The target was a putative short chain type protein from Sordariomycetes, possibly just one domain of it: MTADTISLAGQVAIVTGSGRENGIGAAIALALARNGANVAVNYVSEASASRAETVAKRLKAVGARATIVQADISTPEGAAKLVQKTLEAFETDKVDILGTIWPTL

The starting binder was a nanobody (VHH): EVQLLESGGGLVQPGGSLRLSCAASGRSISTFYMGWFRQAPGKGREFVATINPSGDFTYYGDSVKGRFTISRDNSKNTAYLQMNSLRAEDTAVYYCAASDKDYLVLDEPNTYNYWGQGTQVTVSS

A model of the two together, with the target as the first chain:
Amino acid sequence: MTADTISLAGQVAIVTGSGRENGIGAAIALALARNGANVAVNYVSEASASRAETVAKRLKAVGARATIVQADISTPEGAAKLVQKTLEAFETDKVDILGTIWPTL
Amino acid sequence: EVQLLESGGGLVQPGGSLRLSCAASGRSISTFYMGWFRQAPGKGREFVATINPSGDFTYYGDSVKGRFTISRDNSKNTAYLQMNSLRAEDTAVYYCAASDKDYLVLDEPNTYNYWGQGTQVTVSS
Repeated sequence: MTADTISLAGQVAIVTGSGRENGIGAAIALALARNGANVAVNYVSEASASRAETVAKRLKAVGARATIVQADISTPEGAAKLVQKTLEAFETDKVDILGTIWPTL
Repeated sequence: EVQLLESGGGLVQPGGSLRLSCAASGRSISTFYMGWFRQAPGKGREFVATINPSGDFTYYGDSVKGRFTISRDNSKNTAYLQMNSLRAEDTAVYYCAASDKDYLVLDEPNTYNYWGQGTQVTVSS
């Protein structure tokens, strides 16, 4: 396996703050997806759903599986939900990569 | 708690057009992702299209991109699939699907939790 330099194939990543296509989180998510990771894109409000959907579409265009997950990560319950729903979406029992960007306010 | 009923299927010539409707009842679809899947005999359900609750985001399967258009009218509680430039390979039962889940993999049927009974589309000369 050559995954340590050019492949994250089959790994599962969560990138919080990735639901804005021009943000740092989206750029990280895209880099992970280009290297083969399946990526969960988190959003909190219905108003931000379309931006998260657009990020997910970009991830799928480079060959990754992508899920969008609505969860308020400012609470322990929301953070737990994000992990649980990511595991459900990708049919796996582990998350390999966690990138977090806390939204202000 | 939401029921979906497809209509508009039928027999059409190659190159022709059809418009499918998915009428929802029981609940408003204004907060649902609405999608279309299709199933040819002996095959699994293939993703066709999805549209978000507000209608400002759409996503299509590669085999139909550029030919099919998903839309919705939340005031009529209905989603639509405009199918243009139809080909024999488009022959299938078309299913309307909806999701009110708090996660979604856009093109995977397991993340949609409400389904219609399907409408047959047959493309034949």

The site centered on a target strand, A66 to Q70, flanked by helical stretches carrying E46, E53, K57 and K60 on one side and K81 to F90 on the other. The nanobody's CDR3 hydrogen-bonded to the strand through its backbone and reached both flanks with its side chains, while CDR1 and CDR2 gathered around target E53 and K57. Numbering is sequential along each chain and follows no antibody scheme. All structures and effects on binding here were computed, not measured.

## Mutant 1: D102Y

The predicted effect of D102Y on binding was strongly unfavorable. In CDR3, D102 had formed a salt bridge with target K81 and a main-chain hydrogen bond with Q70. With tyrosine, the nanobody could not be placed reliably, perhaps because a bulky neutral ring cannot replace that charge pair. The starting sequence remained the working design.

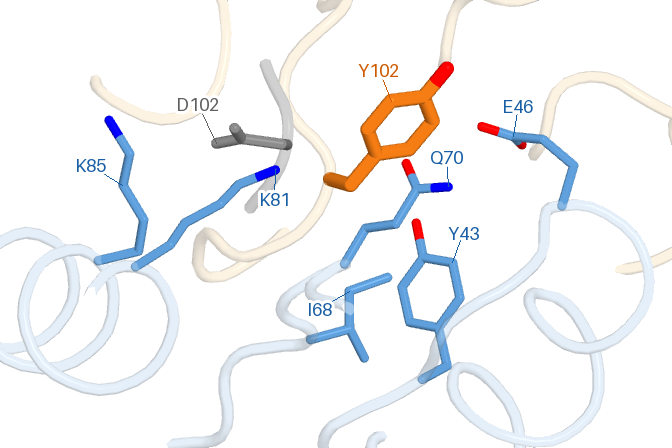
D102Y laid onto the earlier pose, with the old side chain gray, the new one orange, and target residues including Q70, K81 and K85 blue. Throughout, dashed lines are the polar contacts of just the one model drawn; only those that persist from model to model count as bonds in the text.

## Mutant 2: Y33W+F57Y+E108Y

The Y33W+F57Y+E108Y change was predicted to hurt binding badly and was dropped. Y33 in CDR1 had hydrogen-bonded to target E53, F57 in CDR2 had rested against target E53 and K57, and E108 in CDR3 had paired with target R65. No dependable pose emerged, and with all three loops altered, no single substitution could be blamed.

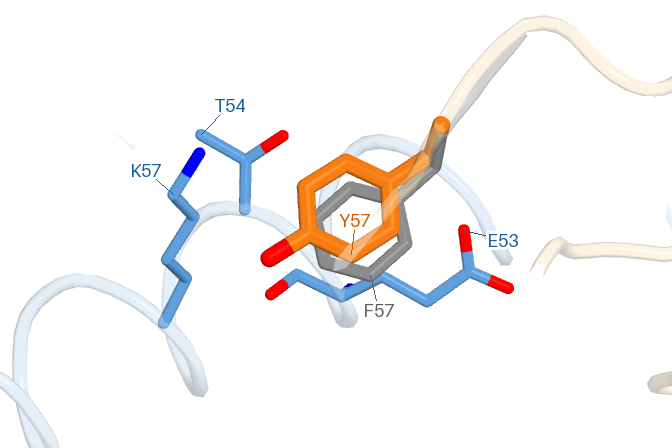
F57Y laid onto the earlier pose, beside target E53, T54 and K57.

## Mutant 3: P53R

The P53R mutant was predicted to bind more strongly than the working design. The CDR2 proline had made no lasting contact, whereas arginine formed a salt bridge with target E46. Its long, positive side chain apparently recruited an acid that proline could not reach. P53R was carried forward.

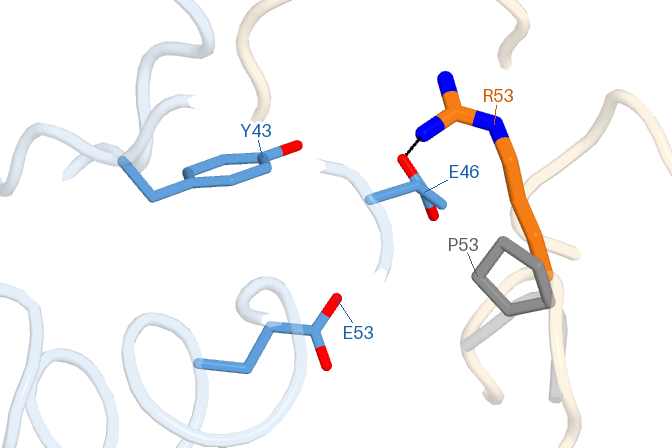
P53R with target Y43, E46 and E53.

## Mutant 4: S28T

S28T had essentially no computed effect on binding and was not kept. Neither serine nor threonine at this CDR1 position engaged the target steadily, so the extra methyl group presumably had nothing to act on.

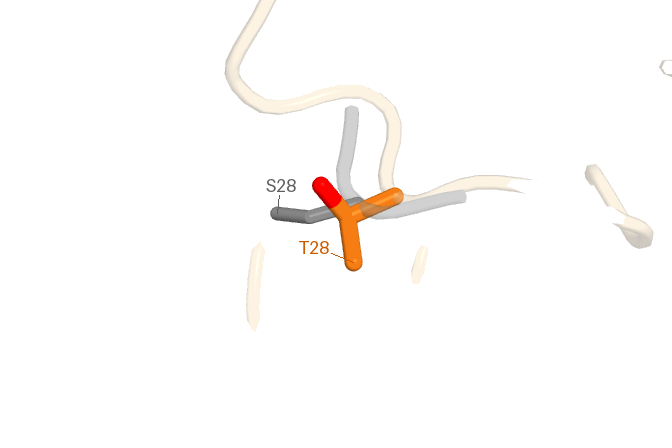
S28T, with no target residue near enough to draw.

## Mutant 5: L106F

The L106F change helped predicted binding. Leucine in CDR3 had only grazed target E53, but phenylalanine settled against E53, A56 and I68. The larger ring probably filled the space between helix and strand better, and the gain came even though binder D107 stopped packing against target K60. L106F joined P53R in the working design.

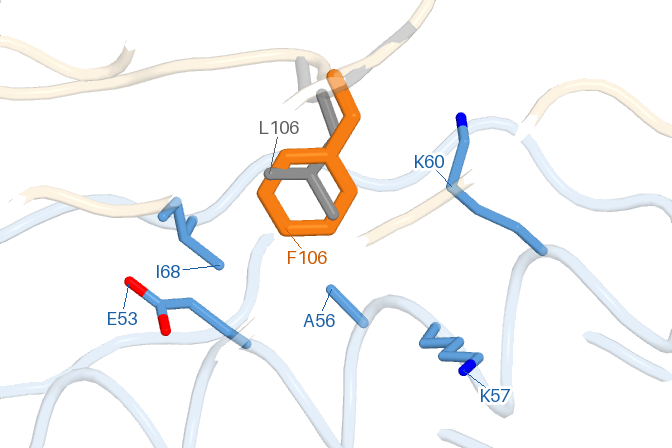
L106F among target E53, A56, K57, K60 and I68.

## Mutant 6: Y103R

The Y103R mutant was expected to bind far less strongly than the working design. In CDR3, Y103 had lain across target V69, K85, E88 and A89, and arginine yielded no trustworthy pose. A flexible, charged side chain probably could not reproduce the ring's broad packing, especially beside a lysine.

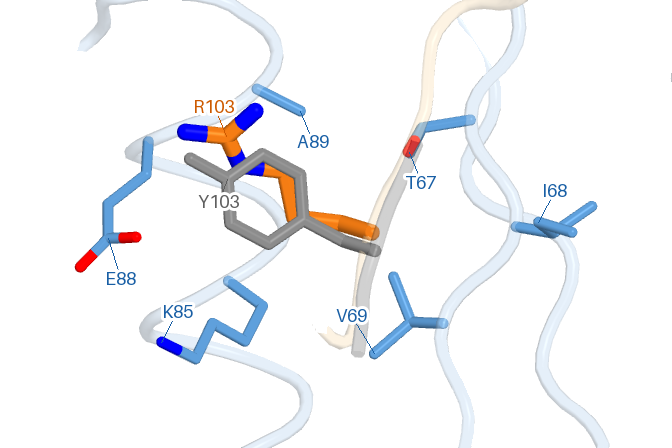
Y103R near target V69, K85, E88 and A89.

## Mutant 7: Y103P

The modelled effect of Y103P on binding was severely unfavorable. Again the nanobody found no convincing placement. Proline removed the ring that had covered target V69 and the adjacent helix, and it may also have distorted the backbone between binder D102 and L104, both bonded to the target strand. Y103 stayed.

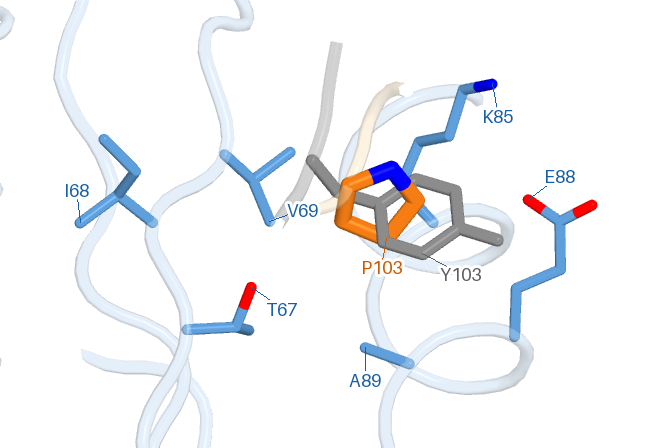
Y103P beside target T67 to V69, K85, E88 and A89.

## Mutant 8: F57G

The F57G change sharply weakened predicted binding. The CDR2 ring had leaned on target E53 and K57, while glycine scarcely reached E53, and binder F106 also lost target A56. Binder T58 gained a backbone hydrogen bond to target K57, and binder D56 no longer sat near the like charge of target E53, but these apparently could not repay the lost packing. F57 was retained.

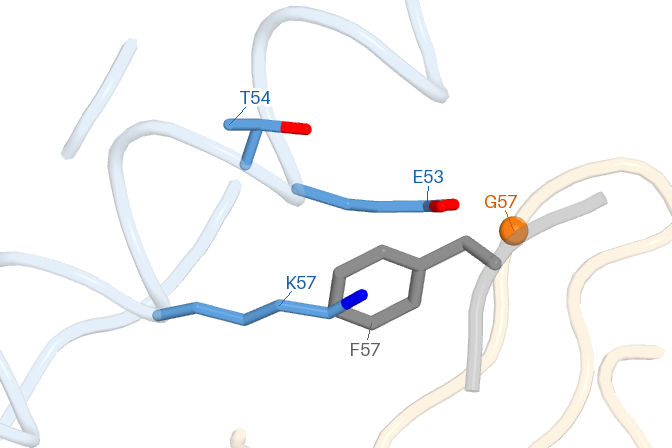
F57G with target E53, T54 and K57.

## Mutant 9: R53K+F57Y+N110K

The R53K+F57Y+N110K mutant was predicted to bind much more weakly than the working design and was discarded. Binder K53 kept the positive charge but lost the salt bridge to target E46. Y57 preserved the ring's packing and added a hydrogen bond to the backbone of target E53. In CDR3, N110 had hydrogen-bonded to target E91; lysine instead lay against E91 and bonded to the backbone of target A89, bringing its charge near target R65. The lost bridge and that repulsion were plausible costs, though neither was isolated.

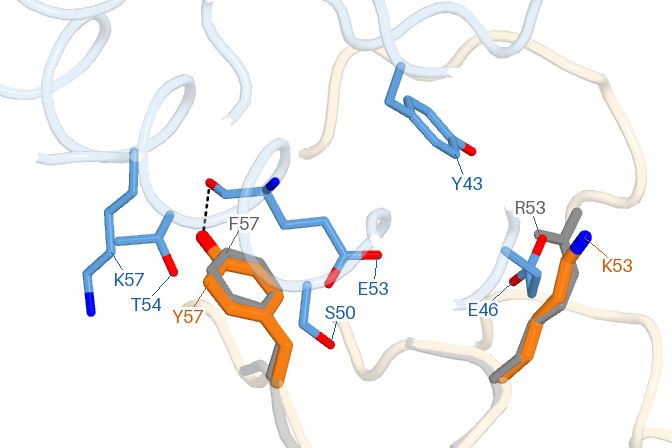
F57Y and R53K with target residues including E46, E53 and K57.

## Mutant 10: Y59P

The computed effect of Y59P on binding was unfavorable. In CDR2, Y59 had lain against target K57 and K60, whose long aliphatic stems suit an aromatic ring, and proline held neither. Binder F106 shifted from target E53 and A56 onto those lysines, seemingly without making up the loss.

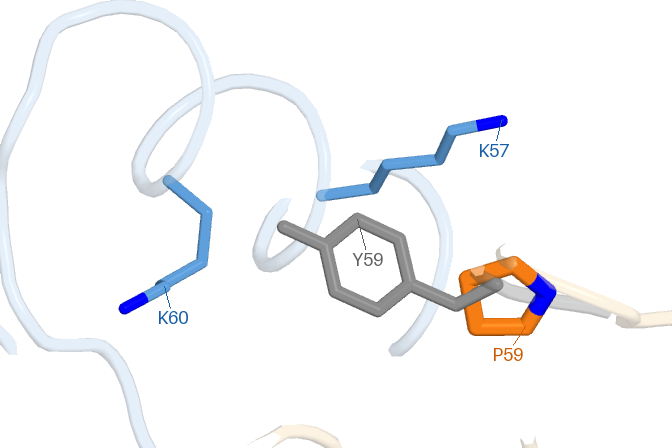
Y59P beside target K57 and K60.

## Mutant 11: Y59R

The Y59R change was predicted to damage binding severely. No reliable complex was obtained. Arginine both removed the ring and would have put a positive charge beside target K57 and K60, which may be why it fared worse than proline.

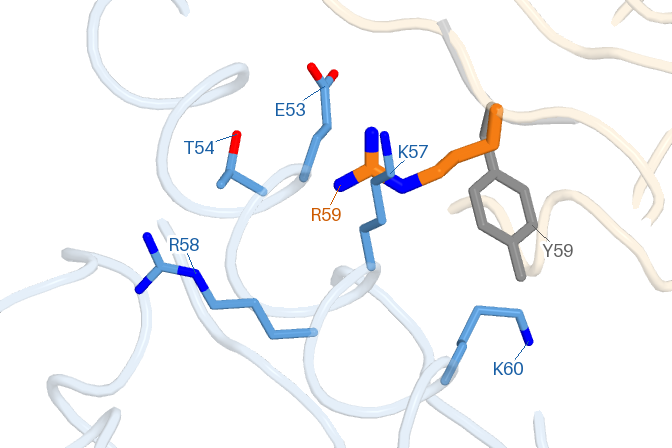
Y59R laid onto the earlier pose, with target residues including K57, R58 and K60.

## Mutant 12: Y59S

The Y59S mutant was expected to bind less strongly than the working design. Serine still touched target K57 but no longer K60, and binder F106 traded target E53 and I68 for K57. Taken together, the replacements suggested that tyrosine both spanned the two lysines and helped seat F106. Y59 was kept.

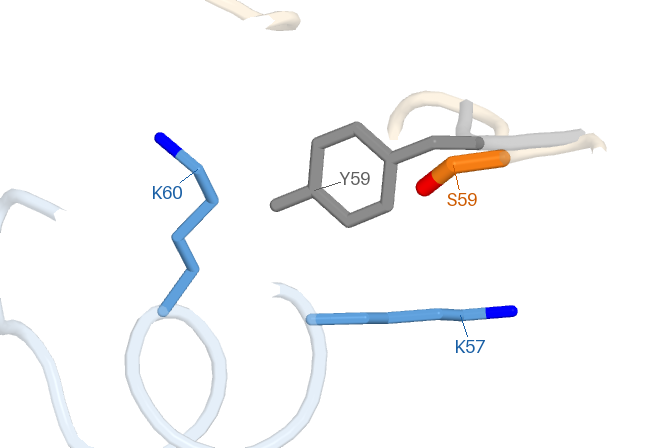
Y59S with target K57 and K60.

## Mutant 13: L104P+V105I+T111S

L104P+V105I+T111S had an unfavorable predicted effect on binding and was not adopted. Proline has no amide hydrogen, and at CDR3 position 104 it lost leucine's main-chain hydrogen bond with target I68. The bond from binder D102 to target Q70 and the bridge from binder R53 to target E46 went too. I105 met target F90 where valine had touched A66 and T67, and position 111 stayed out of steady contact. Disrupted strand pairing was the likeliest cause, though L104P was not tested alone.

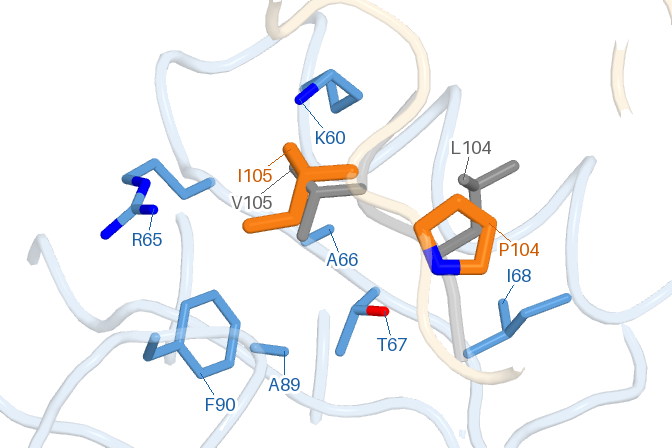
V105I and L104P with target residues including A66, T67, I68 and F90.

## Mutant 14: S28T+R53W+V105T

The S28T+R53W+V105T change hurt modelled binding and was set aside. Binder W53 lay against target E46 and A49 but could not form the salt bridge. T105 exchanged valine's packing against target A66 and T67 for a hydrogen bond to T67, while T28 again found no partner. Either the lost charge pair or the lost nonpolar contact could have been responsible.

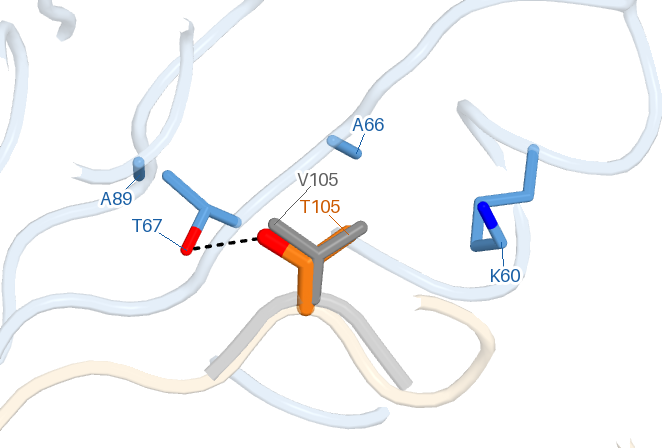
V105T with target K60, A66, T67 and A89.

## Mutant 15: Y103S

The Y103S mutant was predicted to bind far more weakly than the working design. Serine still touched target V69 and K85, and even hydrogen-bonded to the K85 backbone, but fell short of E88 and A89. As with arginine and proline, the missing ingredient seemed to be the ring's broad surface, so Y103 remained.

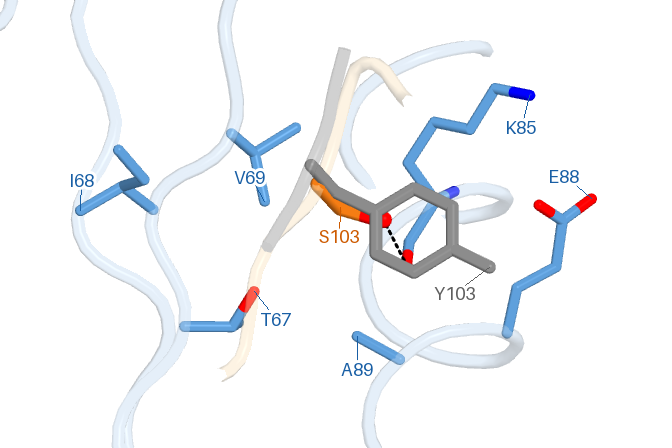
Y103S near target V69, K85, E88 and A89.

## Mutant 16: L104I

The computed effect of L104I on binding was about nil. Isoleucine preserved the backbone hydrogen bonds to target T67 and I68 and added packing against I68, while binder Y33 and F106 lost theirs to that residue. This looked like an even exchange, and leucine was kept.

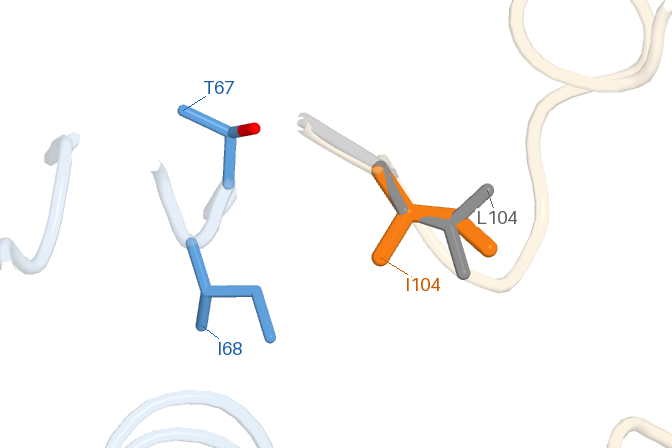
L104I beside target T67 and I68.

## Mutant 17: N52K

The N52K change was predicted to hurt binding greatly. In CDR2, N52 had nestled against target E53 and hydrogen-bonded to it, and with lysine the pose became uncertain. A positive charge might seem ideal beside a glutamate, but this spot probably required asparagine's short reach and bonding geometry. N52 stayed.

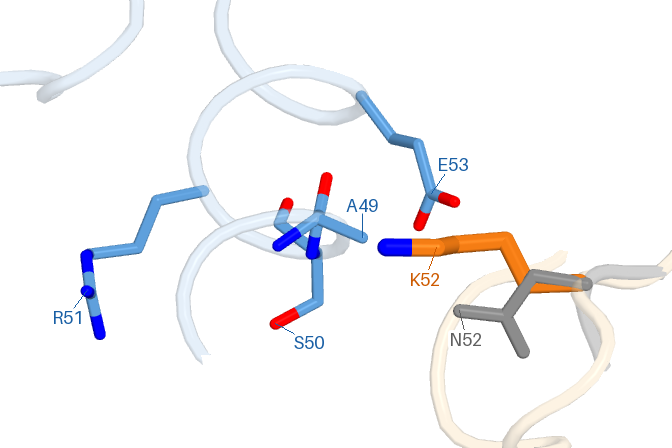
N52K laid onto the earlier pose, with target A49, S50, R51 and E53.

## Mutant 18: S99N+D100N+V105I

The S99N+D100N+V105I mutant was predicted to bind more strongly than the working design, and all three substitutions were carried forward. Valine had touched target A66 and T67, whereas I105 reached T67, A89 and F90. CDR3 positions 99 and 100 made no persistent contact before or after. Added hydrophobic packing was the visible explanation, but the asparagines could have acted through loop shape or charge. V105I had also appeared in the unfavorable combination with L104P and was never tested alone.

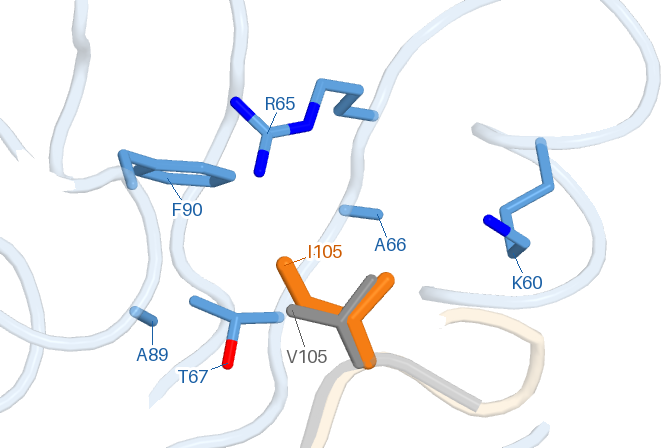
V105I with target residues including A66, T67, A89 and F90.

## Mutant 19: R53W+K101P+F106L

The predicted effect of R53W+K101P+F106L on binding was strongly unfavorable, and none of the three was kept. Binder W53 merely brushed target E46, losing the salt bridge. L106 gave up the packing against target E53, A56 and I68 for a glancing contact with K60. Position 101 had no steady contact either way, although proline may have constrained CDR3. A new salt bridge from binder D102 to target K85 apparently could not offset the undoing of two earlier gains.

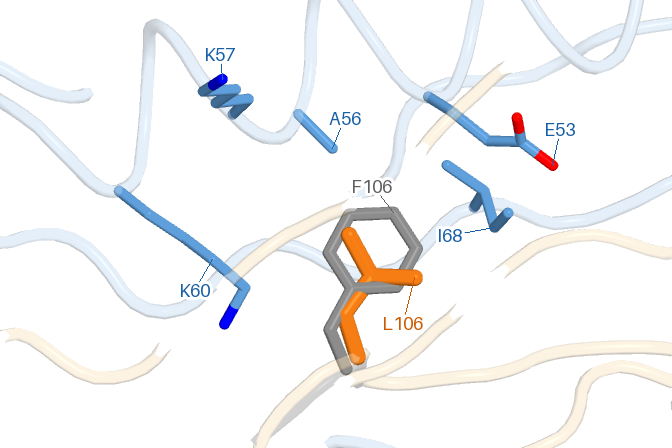
F106L among target E53, A56, K57, K60 and I68.

## The resulting design

The best design carried P53R+S99N+D100N+V105I+L106F. It had a confidently modelled interface and was predicted to bind far better than the starting nanobody.

Its sequence was: EVQLLESGGGLVQPGGSLRLSCAASGRSISTFYMGWFRQAPGKGREFVATINRSGDFTYYGDSVKGRFTISRDNSKNTAYLQMNSLRAEDTAVYYCAANNKDYLIFDEPNTYNYWGQGTQVTVSS

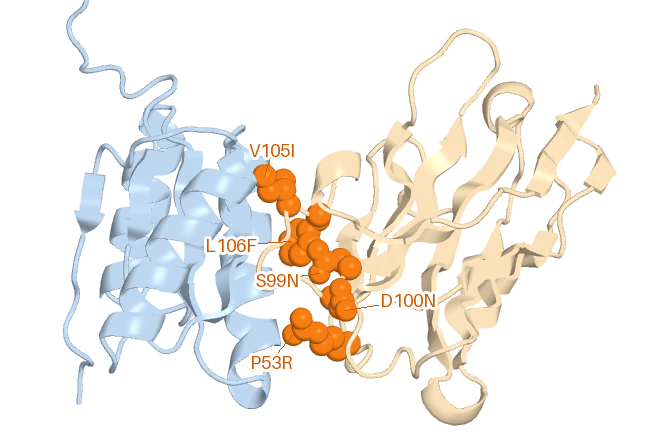
The whole final complex, with the target pale blue, the binder pale orange, and side chains that differ from the start as orange spheres.

## What the target wants

The predictions favored a CDR3 whose backbone at positions 102 and 104 paired with the target strand, with leucine or isoleucine serving about equally at 104. Around that pairing they favored large packing groups: tyrosine at 103 across target V69, K85, E88 and A89, and phenylalanine at 106 against target E53, A56 and I68. Isoleucine at 105, reaching target A89 and F90, was supported only together with N99 and N100.

Along the helix bearing target E53, the favored binder had aromatic rings at 57 and 59 against the target's lysines, and a compact asparagine at 52 that joined Y33 in hydrogen-bonding to E53. Complementary charges completed the interface, with arginine at 53 for target E46 and aspartate at 102 for target K81. Binder D107 and E108 also paired with target K60 and R65, though neither was tested alone.

The predictions argued against proline in the strand-pairing segment, against small or positive replacements for the rings at 59 and 103, and against removing the ring at 57 or putting lysine at 52. They also cautioned against trading packing for a hydrogen bond, since the mutants that gained one while giving up a ring were still expected to bind more weakly.